# Nanobody mutants against the N-acetyltransferase GCN5

Target, the N-acetyltransferase GCN5 from Enterobacteriaceae: MAKRASDPTQFAVCLKETDTLIGHLFADNSNEPDNNTWSVGWHFNQRFEHQGYASESVAALFDYLFKVKGARRLYAWVEDYNYSSQKLCERLLMRREGCFKEFVSFENEEGKARYDDTYIYALLHKEWTK

Starting nanobody, numbered sequentially along its chain: DVQLVESGGGLVQPGGSLRLSCAASGFTFRDYDTGWFRQAPGKEREFIGAISAKSPLRYYEVSEKGRFTISRDNSKNTLYLQMNSLRPEDTAVYYCAAIRVRPFSTDYDYWGQGTLVTVSS

Computed backbone of the complex, before any changes:
Amino acid sequence: MAKRASDPTQFAVCLKETDTLIGHLFADNSNEPDNNTWSVGWHFNQRFEHQGYASESVAALFDYLFKVKGARRLYAWVEDYNYSSQKLCERLLMRREGCFKEFVSFENEEGKARYDDTYIYALLHKEWTK
Amino acid sequence: DVQLVESGGGLVQPGGSLRLSCAASGFTFRDYDTGWFRQAPGKEREFIGAISAKSPLRYYEVSEKGRFTISRDNSKNTLYLQMNSLRPEDTAVYYCAAIRVRPFSTDYDYWGQGTLVTVSS
Repeated sequence: MAKRASDPTQFAVCLKETDTLIGHLFADNSNEPDNNTWSVGWHFNQRFEHQGYASESVAALFDYLFKVKGARRLYAWVEDYNYSSQKLCERLLMRREGCFKEFVSFENEEGKARYDDTYIYALLHKEWTK
Repeated sequence: DVQLVESGGGLVQPGGSLRLSCAASGFTFRDYDTGWFRQAPGKEREFIGAISAKSPLRYYEVSEKGRFTISRDNSKNTLYLQMNSLRPEDTAVYYCAAIRVRPFSTDYDYWGQGTLVTVSS
């Protein structure tokens, strides 16, 4: 079979009137155990927060993956300090399935290592369209 | 009976431009999110972009942003795709689609029959 390295990885979210870029959506199934499992993610400019744009656009991504790409399972990595994304996952009815302790490391402004946990949130197609 | 009818396809030279139209009937157009997809021979259908009916958002697959622009005119029940700087790789059948936005209503997936775009010298 042909390799799927060219499958979609990123979508731009823009305002209609100005075409201003406000964020990106990510989806990838290339490193998954099956073709119907997708890793998802997003990044939004803080300037456009609290207007429902993230919730709307991530829900649209989920509809696309489930209805057009035939996804069965979606999952997202969310850092423990990223409260807005945790709340977004909960609004989208995703389950927190795990916590990878000290999964990531950062060097702070003082040059010291900081380690943070990463949560896994997931959603099945049957939970989305049921 | 719901219809989405694409038009404006045809043969165009590399580097050229083309504007596709999608005329909608049989449903309340302004209430549906709408988008464009394409399917090249032997390949899966690909998302190009979409425009929200009720919010100020539109979406693009990143590789197409900058060359393609999606717009709509609710007074004409019509969705548009402006394609610039066309390449032979853009050769495909182009489809418009409409979907009802969540949260809890029955989903609607309406598709047009497609319009062929051929980019070649």

All structures and binding effects here are computed, not measured, and may be mistaken.

## 1. Val101Asp

Does the Val101Asp mutant gain or lose predicted affinity compared with the starting nanobody?

Prediction: It gains affinity and becomes the baseline, the best design so far.

Neither valine nor aspartate at this CDR3 position makes steady contact with the target. Nearby, however, binder Pro103 now meets target Ala60, and binder Phe104 reaches target Phe11 and Leu25. In the binder's framework, Phe37 and Phe47 leave target Tyr64, and Phe37 also leaves target Val68. Aspartate may act indirectly, by changing how the loop sits.

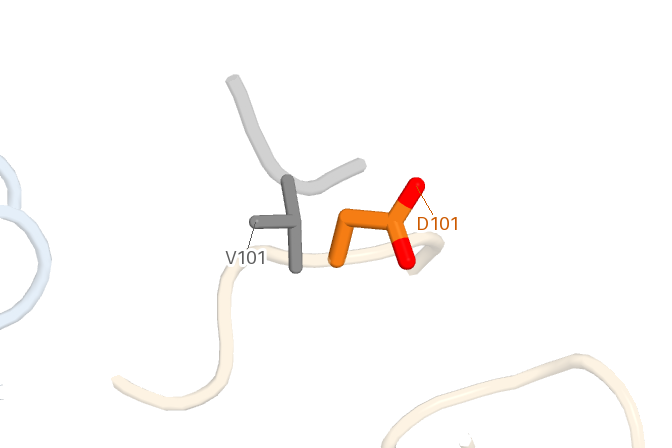
Val101Asp, old side chain gray and new orange, with no target residue (blue in other close-ups) near enough to draw. Only one of the repeated predictions is pictured each time, with dashes for its possible hydrogen bonds; only those that persist from model to model count as bonds in the text.

## 2. Leu57Trp

Would Leu57Trp make the binder better?

Prediction: Probably not; it looks worse, so leucine stays.

In the binder's CDR2, Leu57 rests against target Val13, Tyr53 and Glu56. The mutant cannot be placed reliably on the target, so its contacts are unknown. The indole ring may be too bulky for this site.

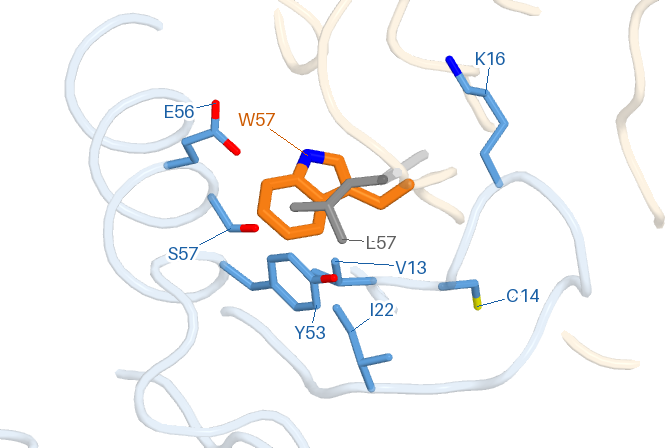
Leu57Trp with target residues including Val13, Ile22, Tyr53 and Glu56.

## 3. Arg102Ile

Might Arg102Ile be expected to weaken binding?

Prediction: Not weaker; stronger, in fact. Ile102 joins the baseline.

Arg102 in the binder's CDR3 forms a salt bridge with target Asp63 and a hydrogen bond to the backbone of target Lys130. Isoleucine instead lies against Tyr64 and Lys67 on a target helix, while binder Thr106 loses touch with target Val68. A compact hydrophobic group beside the tyrosine ring and lysine's carbon chain seems worth more than the polar links it replaces.

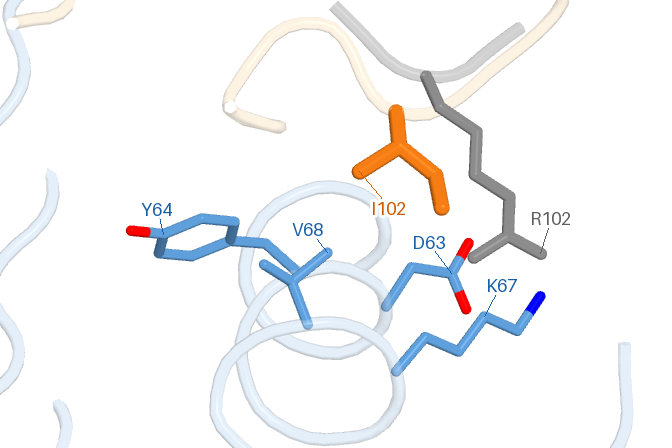
Arg102Ile, with the old binder laid onto the new pose, beside target Asp63, Tyr64, Lys67 and Val68.

## 4. Pro56Tyr and Phe104Tyr

Would the mutant with Pro56Tyr and Phe104Tyr be expected to bind less well than the baseline?

Prediction: Yes, far less well. Neither mutation is kept.

In the binder's CDR2, Tyr56 retains proline's backbone hydrogen bond with target Lys16 but loses target Tyr53. In CDR3, Phe104 nestles among target Phe11, Leu25, Ala60, Leu61 and Tyr64, whereas Tyr104 finds no lasting contact. The pose shifts, returning binder Phe37 and Phe47 to target Tyr64. Burying a hydroxyl in this hydrophobic pocket may be costly, though either mutation could be responsible.

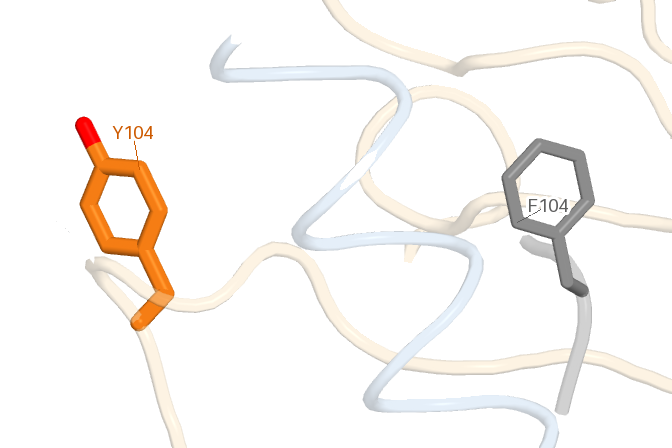
Phe104Tyr, with the old binder laid onto the new pose and no target residue near enough to draw.

## 5. Leu57Glu

Is Leu57Glu favourable or unfavourable for modelled binding?

Prediction: Strongly unfavourable. The baseline stands.

No dependable pose emerges for this mutant. Binder Leu57 sits by target Val13, Tyr53 and Glu56, so glutamate would plausibly bring a negative charge into partly nonpolar surroundings, next to another acid.

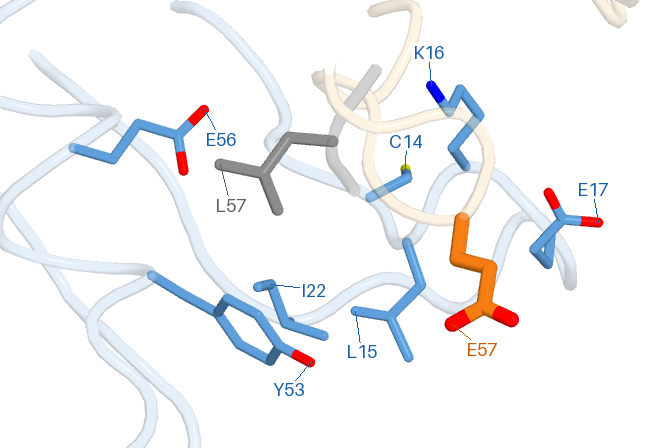
Leu57Glu, laid onto the earlier design's pose, near target Leu15, Lys16, Ile22, Tyr53 and Glu56.

## 6. Arg58Lys

Does the Arg58Lys mutant gain or lose predicted affinity against the baseline?

Prediction: It gains affinity, and Lys58 is carried forward.

Like arginine, lysine at this CDR2 position pairs its backbone with Cys14 on a target strand and forms a salt bridge with target Asp19. It gives up a hydrogen bond to the backbone of target Lys16 but adds contact with target Leu15. Elsewhere, binder Ile102 gains target Asp63, while binder Ala53 and Tyr60 lose target Lys16 and Asp19, respectively. The slimmer cation may fit this target loop better.

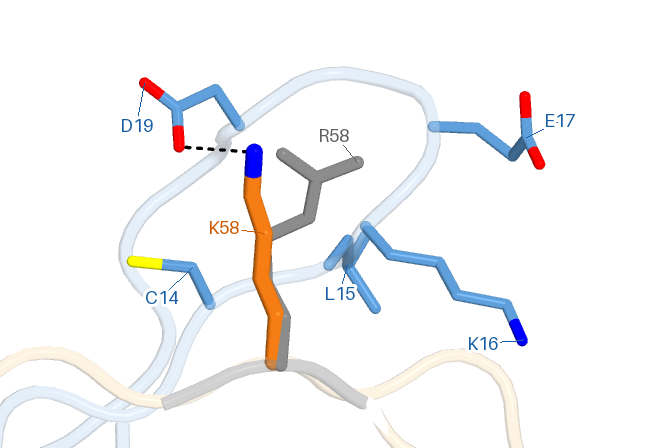
Arg58Lys with target Cys14, Leu15, Lys16, Glu17 and Asp19.

## 7. Tyr59Gln

Would Tyr59Gln improve the binder?

Prediction: Probably not; it looks far worse and is dropped.

Tyr59 in the binder's CDR2 spans Val13 on a target strand and Ser57 on a target helix. Glutamine holds only Val13, and binder Ile102 loses target Asp63. A flexible amide probably cannot fill the space between strand and helix as a ring does.

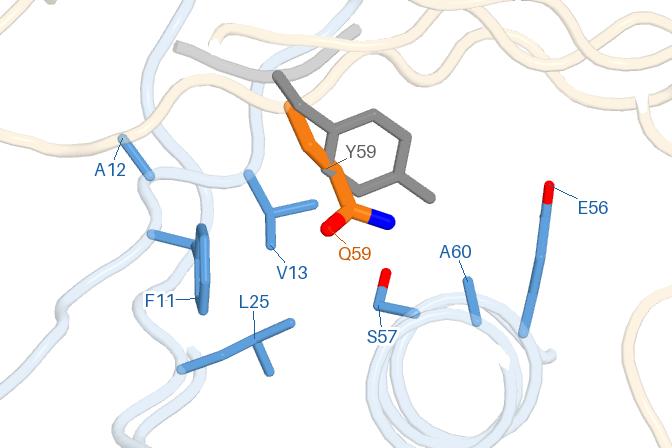
Tyr59Gln with target residues including Val13, Leu25, Ser57 and Ala60.

## 8. Ser105Arg

Could you say whether Ser105Arg is expected to make a weaker binder?

Prediction: Not weaker, just about equivalent. The baseline keeps serine.

Ser105 in the binder's CDR3 only grazes target Tyr64 and Val68. Arginine settles against Val68, and binder Ala53 regains a backbone hydrogen bond to target Lys16. These added contacts bring no clear predicted benefit.

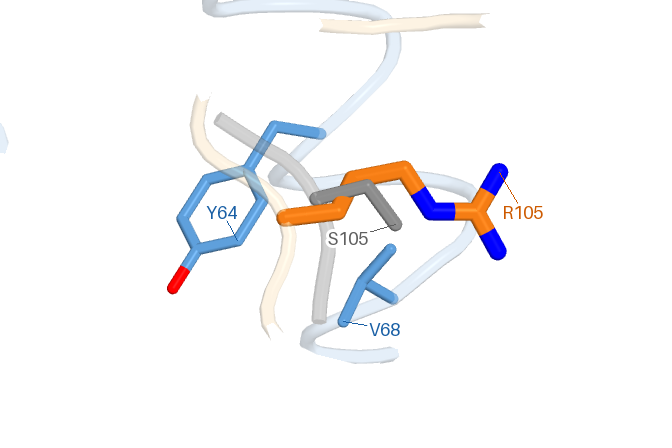
Ser105Arg with target Tyr64 and Val68.

## 9. Tyr59Thr and Ile102Arg

Would the mutant with Tyr59Thr and Ile102Arg be expected to bind less well?

Prediction: Yes, much less well. Both mutations are set aside.

Binder Thr59 merely brushes target Phe11, Ala12 and Val13, without tyrosine's reach to target Ser57. Binder Arg102 loses isoleucine's hold on target Asp63, Tyr64 and Lys67 and does not recover its earlier salt bridge. Binder Asp33 also comes near the like charge of target Glu56. Both loops lose packing, so the blame cannot go to one mutation.

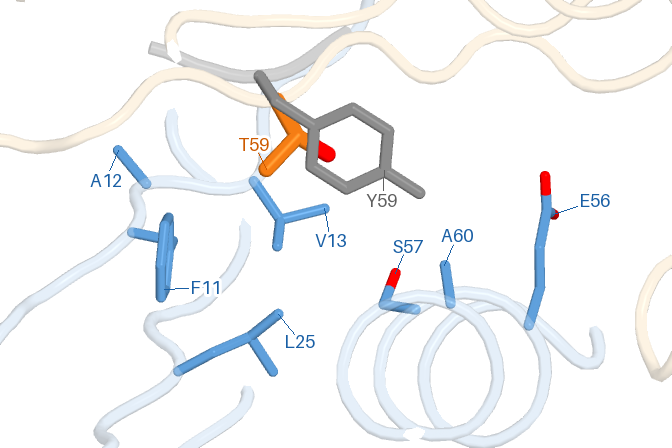
Tyr59Thr with target residues including Phe11, Ala12, Val13 and Ser57.

## 10. Leu57Tyr

Is Leu57Tyr favourable or unfavourable for predicted binding?

Prediction: Unfavourable. Leucine remains.

Binder Tyr57 keeps leucine's partners, extends to target Leu15 and Ile22, and hydrogen-bonds to target Glu56. Its neighbours lose out: binder Ser55 gives up its own bond to Glu56, and binder Pro56 and Tyr59 part from target Tyr53 and Ser57, respectively. The larger ring may unsettle the rest of CDR2, which would also fit the tryptophan result.

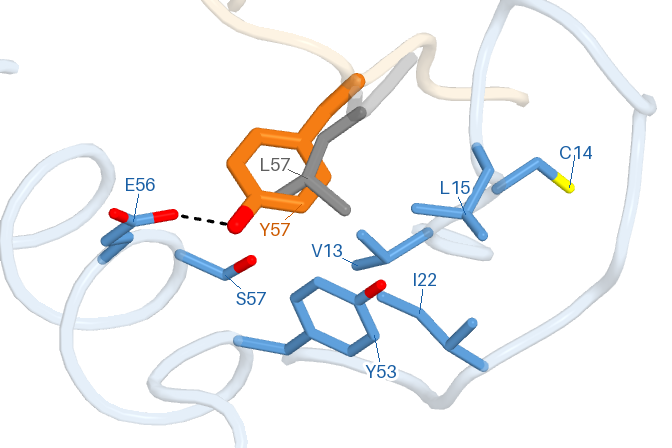
Leu57Tyr with target residues including Val13, Leu15, Ile22, Tyr53 and Glu56.

## 11. Ser52Gly and Leu57Asn

Does the mutant with Ser52Gly and Leu57Asn gain or lose computed affinity?

Prediction: It loses a great deal, and neither mutation is retained.

In the baseline's CDR2, Ser52 makes a backbone hydrogen bond to target Lys16, and Leu57 lies against target Val13, Tyr53 and Glu56. The mutant's placement is too uncertain to read contacts from. Glycine may loosen the loop and asparagine may be too polar, but their effects cannot be separated.

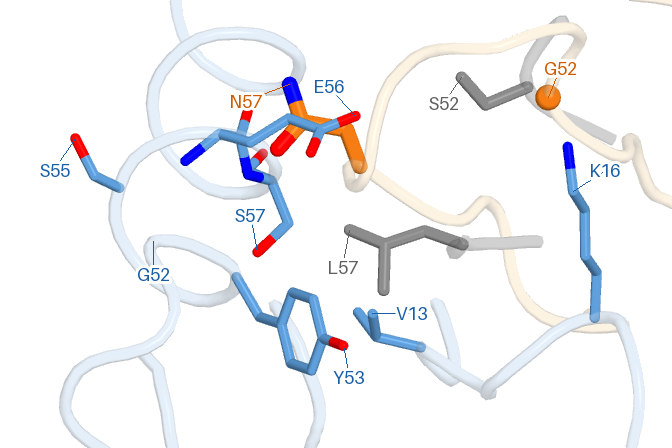
Ser52Gly and Leu57Asn, laid onto the earlier design's pose, near target Val13, Lys16, Tyr53 and Glu56.

## 12. Lys58Ser and Tyr59Val

Would Lys58Ser with Tyr59Val make the binder better?

Prediction: Probably not; it looks far worse. The baseline is unchanged.

Binder Ser58 preserves the backbone pairing with target Cys14 and contact with target Lys16, but loses the salt bridge to target Asp19 and lysine's other packing. Binder Val59 touches target Phe11 instead of Val13 and Ser57. Backbone pairing alone seems unable to make up for the shortened side chains.

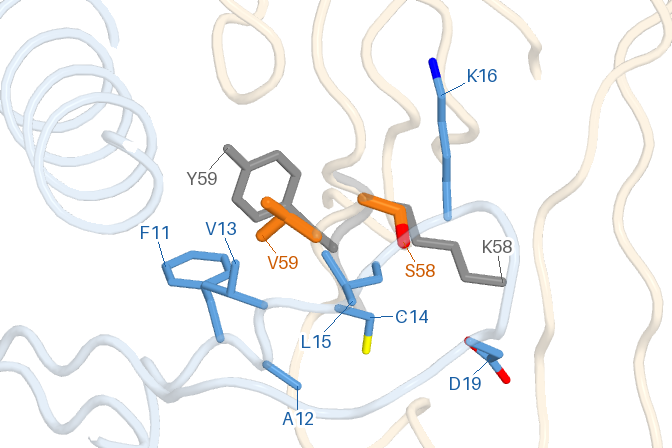
Lys58Ser and Tyr59Val with target residues including Phe11, Val13, Cys14, Lys16 and Asp19.

## 13. Tyr59Val and Ile102Trp

Might Tyr59Val with Ile102Trp be expected to weaken binding?

Prediction: Yes, this is a weaker binder, and it is not kept.

Binder Val59 again trades target Val13 and Ser57 for Phe11. Binder Trp102 has no stable partner, where isoleucine meets target Asp63, Tyr64 and Lys67. Hydrophobicity alone may not suffice at position 102, although tryptophan's own effect is not isolated.

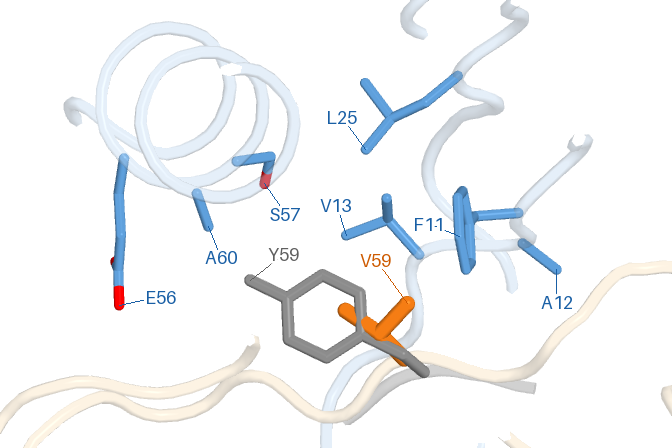
Tyr59Val with target residues including Phe11, Val13, Leu25 and Ser57.

## 14. Pro56Gly and Pro103Ile

Would the mutant with Pro56Gly and Pro103Ile be expected to bind less well than the baseline?

Prediction: No, it would bind better. Both mutations enter the baseline.

Binder Gly56 only skims target Lys16, losing proline's backbone bond there and its contact with target Tyr53. In CDR3, Ile103 touches target Ala60 more lightly than proline does. Contacts at the mutated positions therefore do not explain the gain.

Nearby, binder Lys58 gains a hydrogen bond to the backbone of target Lys16, binder Tyr59 gains one to target Ser57, and binder Tyr60 meets target Asp19. Binder Ser52 and Ser55 lose their backbone bonds to Lys16. Removing rigid prolines may let the loops resettle, but neither mutation can be credited alone.

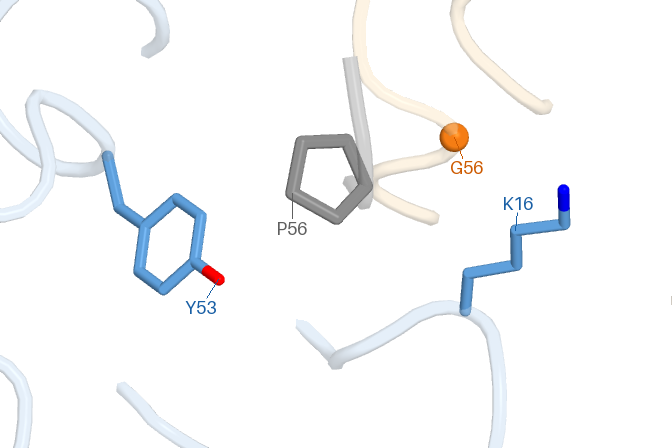
Pro56Gly with target Lys16 and Tyr53.

## 15. Tyr59Gln

On this baseline, is Tyr59Gln favourable or unfavourable for modelled binding?

Prediction: Strongly unfavourable. Tyrosine stays.

Binder Tyr59 now contacts target Val13, Leu25 and Ser57 and hydrogen-bonds to that serine. The glutamine mutant yields no trustworthy pose. A large predicted loss on two baselines suggests that hydrogen-bonding ability cannot substitute for the ring.

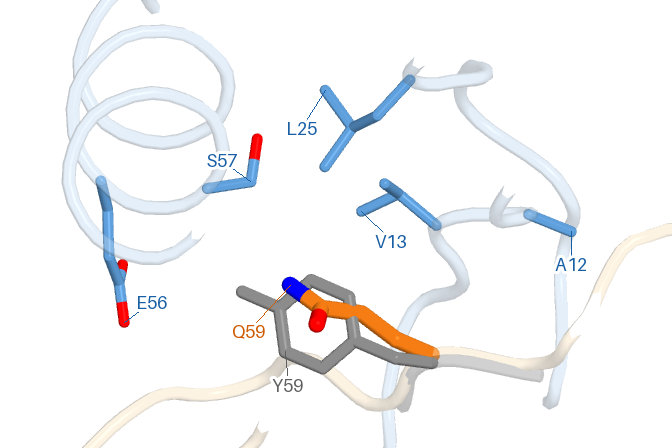
Tyr59Gln with target Ala12, Val13, Leu25, Glu56 and Ser57.

## 16. Leu57Thr

Does the Leu57Thr mutant gain or lose predicted affinity?

Prediction: It loses affinity heavily and is discarded.

Binder Leu57 presses against target Tyr53 and Glu56, whereas threonine makes only glancing contact with them and their surroundings. Binder Lys58 also loses its hydrogen bond to the backbone of target Lys16. Threonine is probably too short and polar for a site that also disfavours large rings.

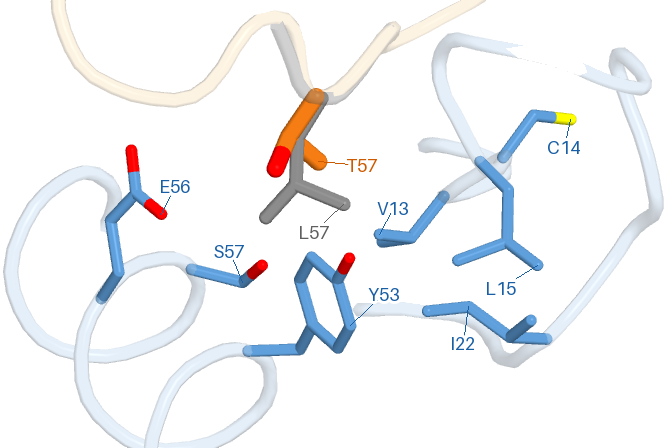
Leu57Thr with target residues including Val13, Cys14, Tyr53, Glu56 and Ser57.

## 17. Phe104Trp

Would Phe104Trp make the binder better?

Prediction: Probably not; it looks far worse. Phenylalanine is retained.

In the binder's CDR3, both rings contact target Phe11, Leu25, Ala60, Leu61 and Tyr64, so local contacts do not explain the loss. In CDR2, Ile51 and Gly56 gain contact with target Lys16, but Ser52, Lys58 and Tyr59 lose hydrogen bonds to target Glu56, Lys16 and Ser57, respectively. The larger ring may nudge the binder out of alignment.

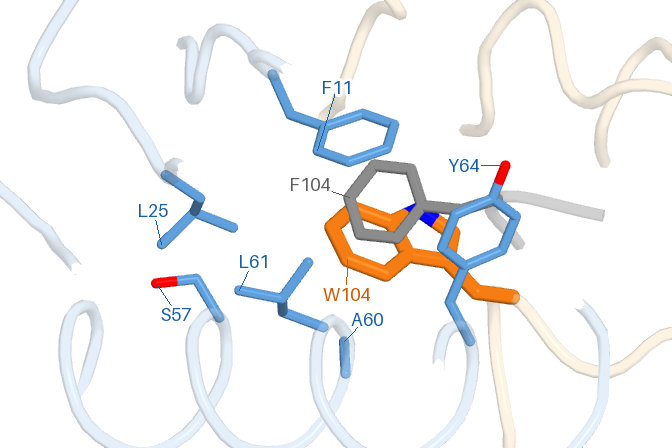
Phe104Trp with target Phe11, Leu25, Ser57, Ala60, Leu61 and Tyr64.

## What this target wants from a binder

The best design is mutant 14, carrying Pro56Gly, Arg58Lys, Val101Asp, Arg102Ile and Pro103Ile. It is predicted to bind far better than the start, and its interface is modelled with confidence.

Its sequence: DVQLVESGGGLVQPGGSLRLSCAASGFTFRDYDTGWFRQAPGKEREFIGAISAKSGLKYYEVSEKGRFTISRDNSKNTLYLQMNSLRPEDTAVYYCAAIRDIIFSTDYDYWGQGTLVTVSS

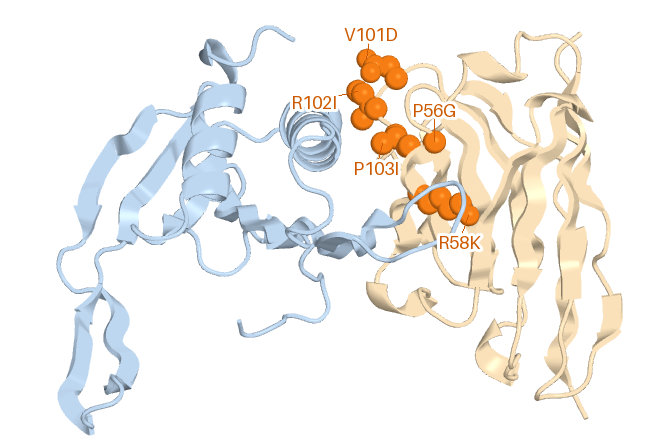
The whole final complex, target pale blue and binder pale orange, with side chains that differ from the start as orange spheres.

The predictions favour a binder whose backbone at Lys58, Tyr60 and Val62 pairs with the target strand at Cys14, Ala12 and Gln10. Polar side chains support this: binder Lys58 and Lys65 form salt bridges with target Asp19, and binder Ser52 and Ser55 hydrogen-bond to target Glu56. CDR2 does best with medium-sized, nonpolar leucine at 57, lysine over arginine at 58, and tyrosine's ring at 59.

In CDR3, they favour phenylalanine at 104 in the hydrophobic pocket between the target's strands and helix, and compact isoleucine at 102 against target Tyr64, Lys67 and Val68. Aspartate at 101 seems to help indirectly, despite ending up near the like charge of target Asp63. Gly56 and Ile103 are supported only as a pair.

The predictions argue against large rings or small polar or acidic side chains at binder position 57, removing the ring at 59, and enlarging the ring at 104. They also advise checking the rest of the interface, since a side chain can keep or add contacts while other residues lose theirs.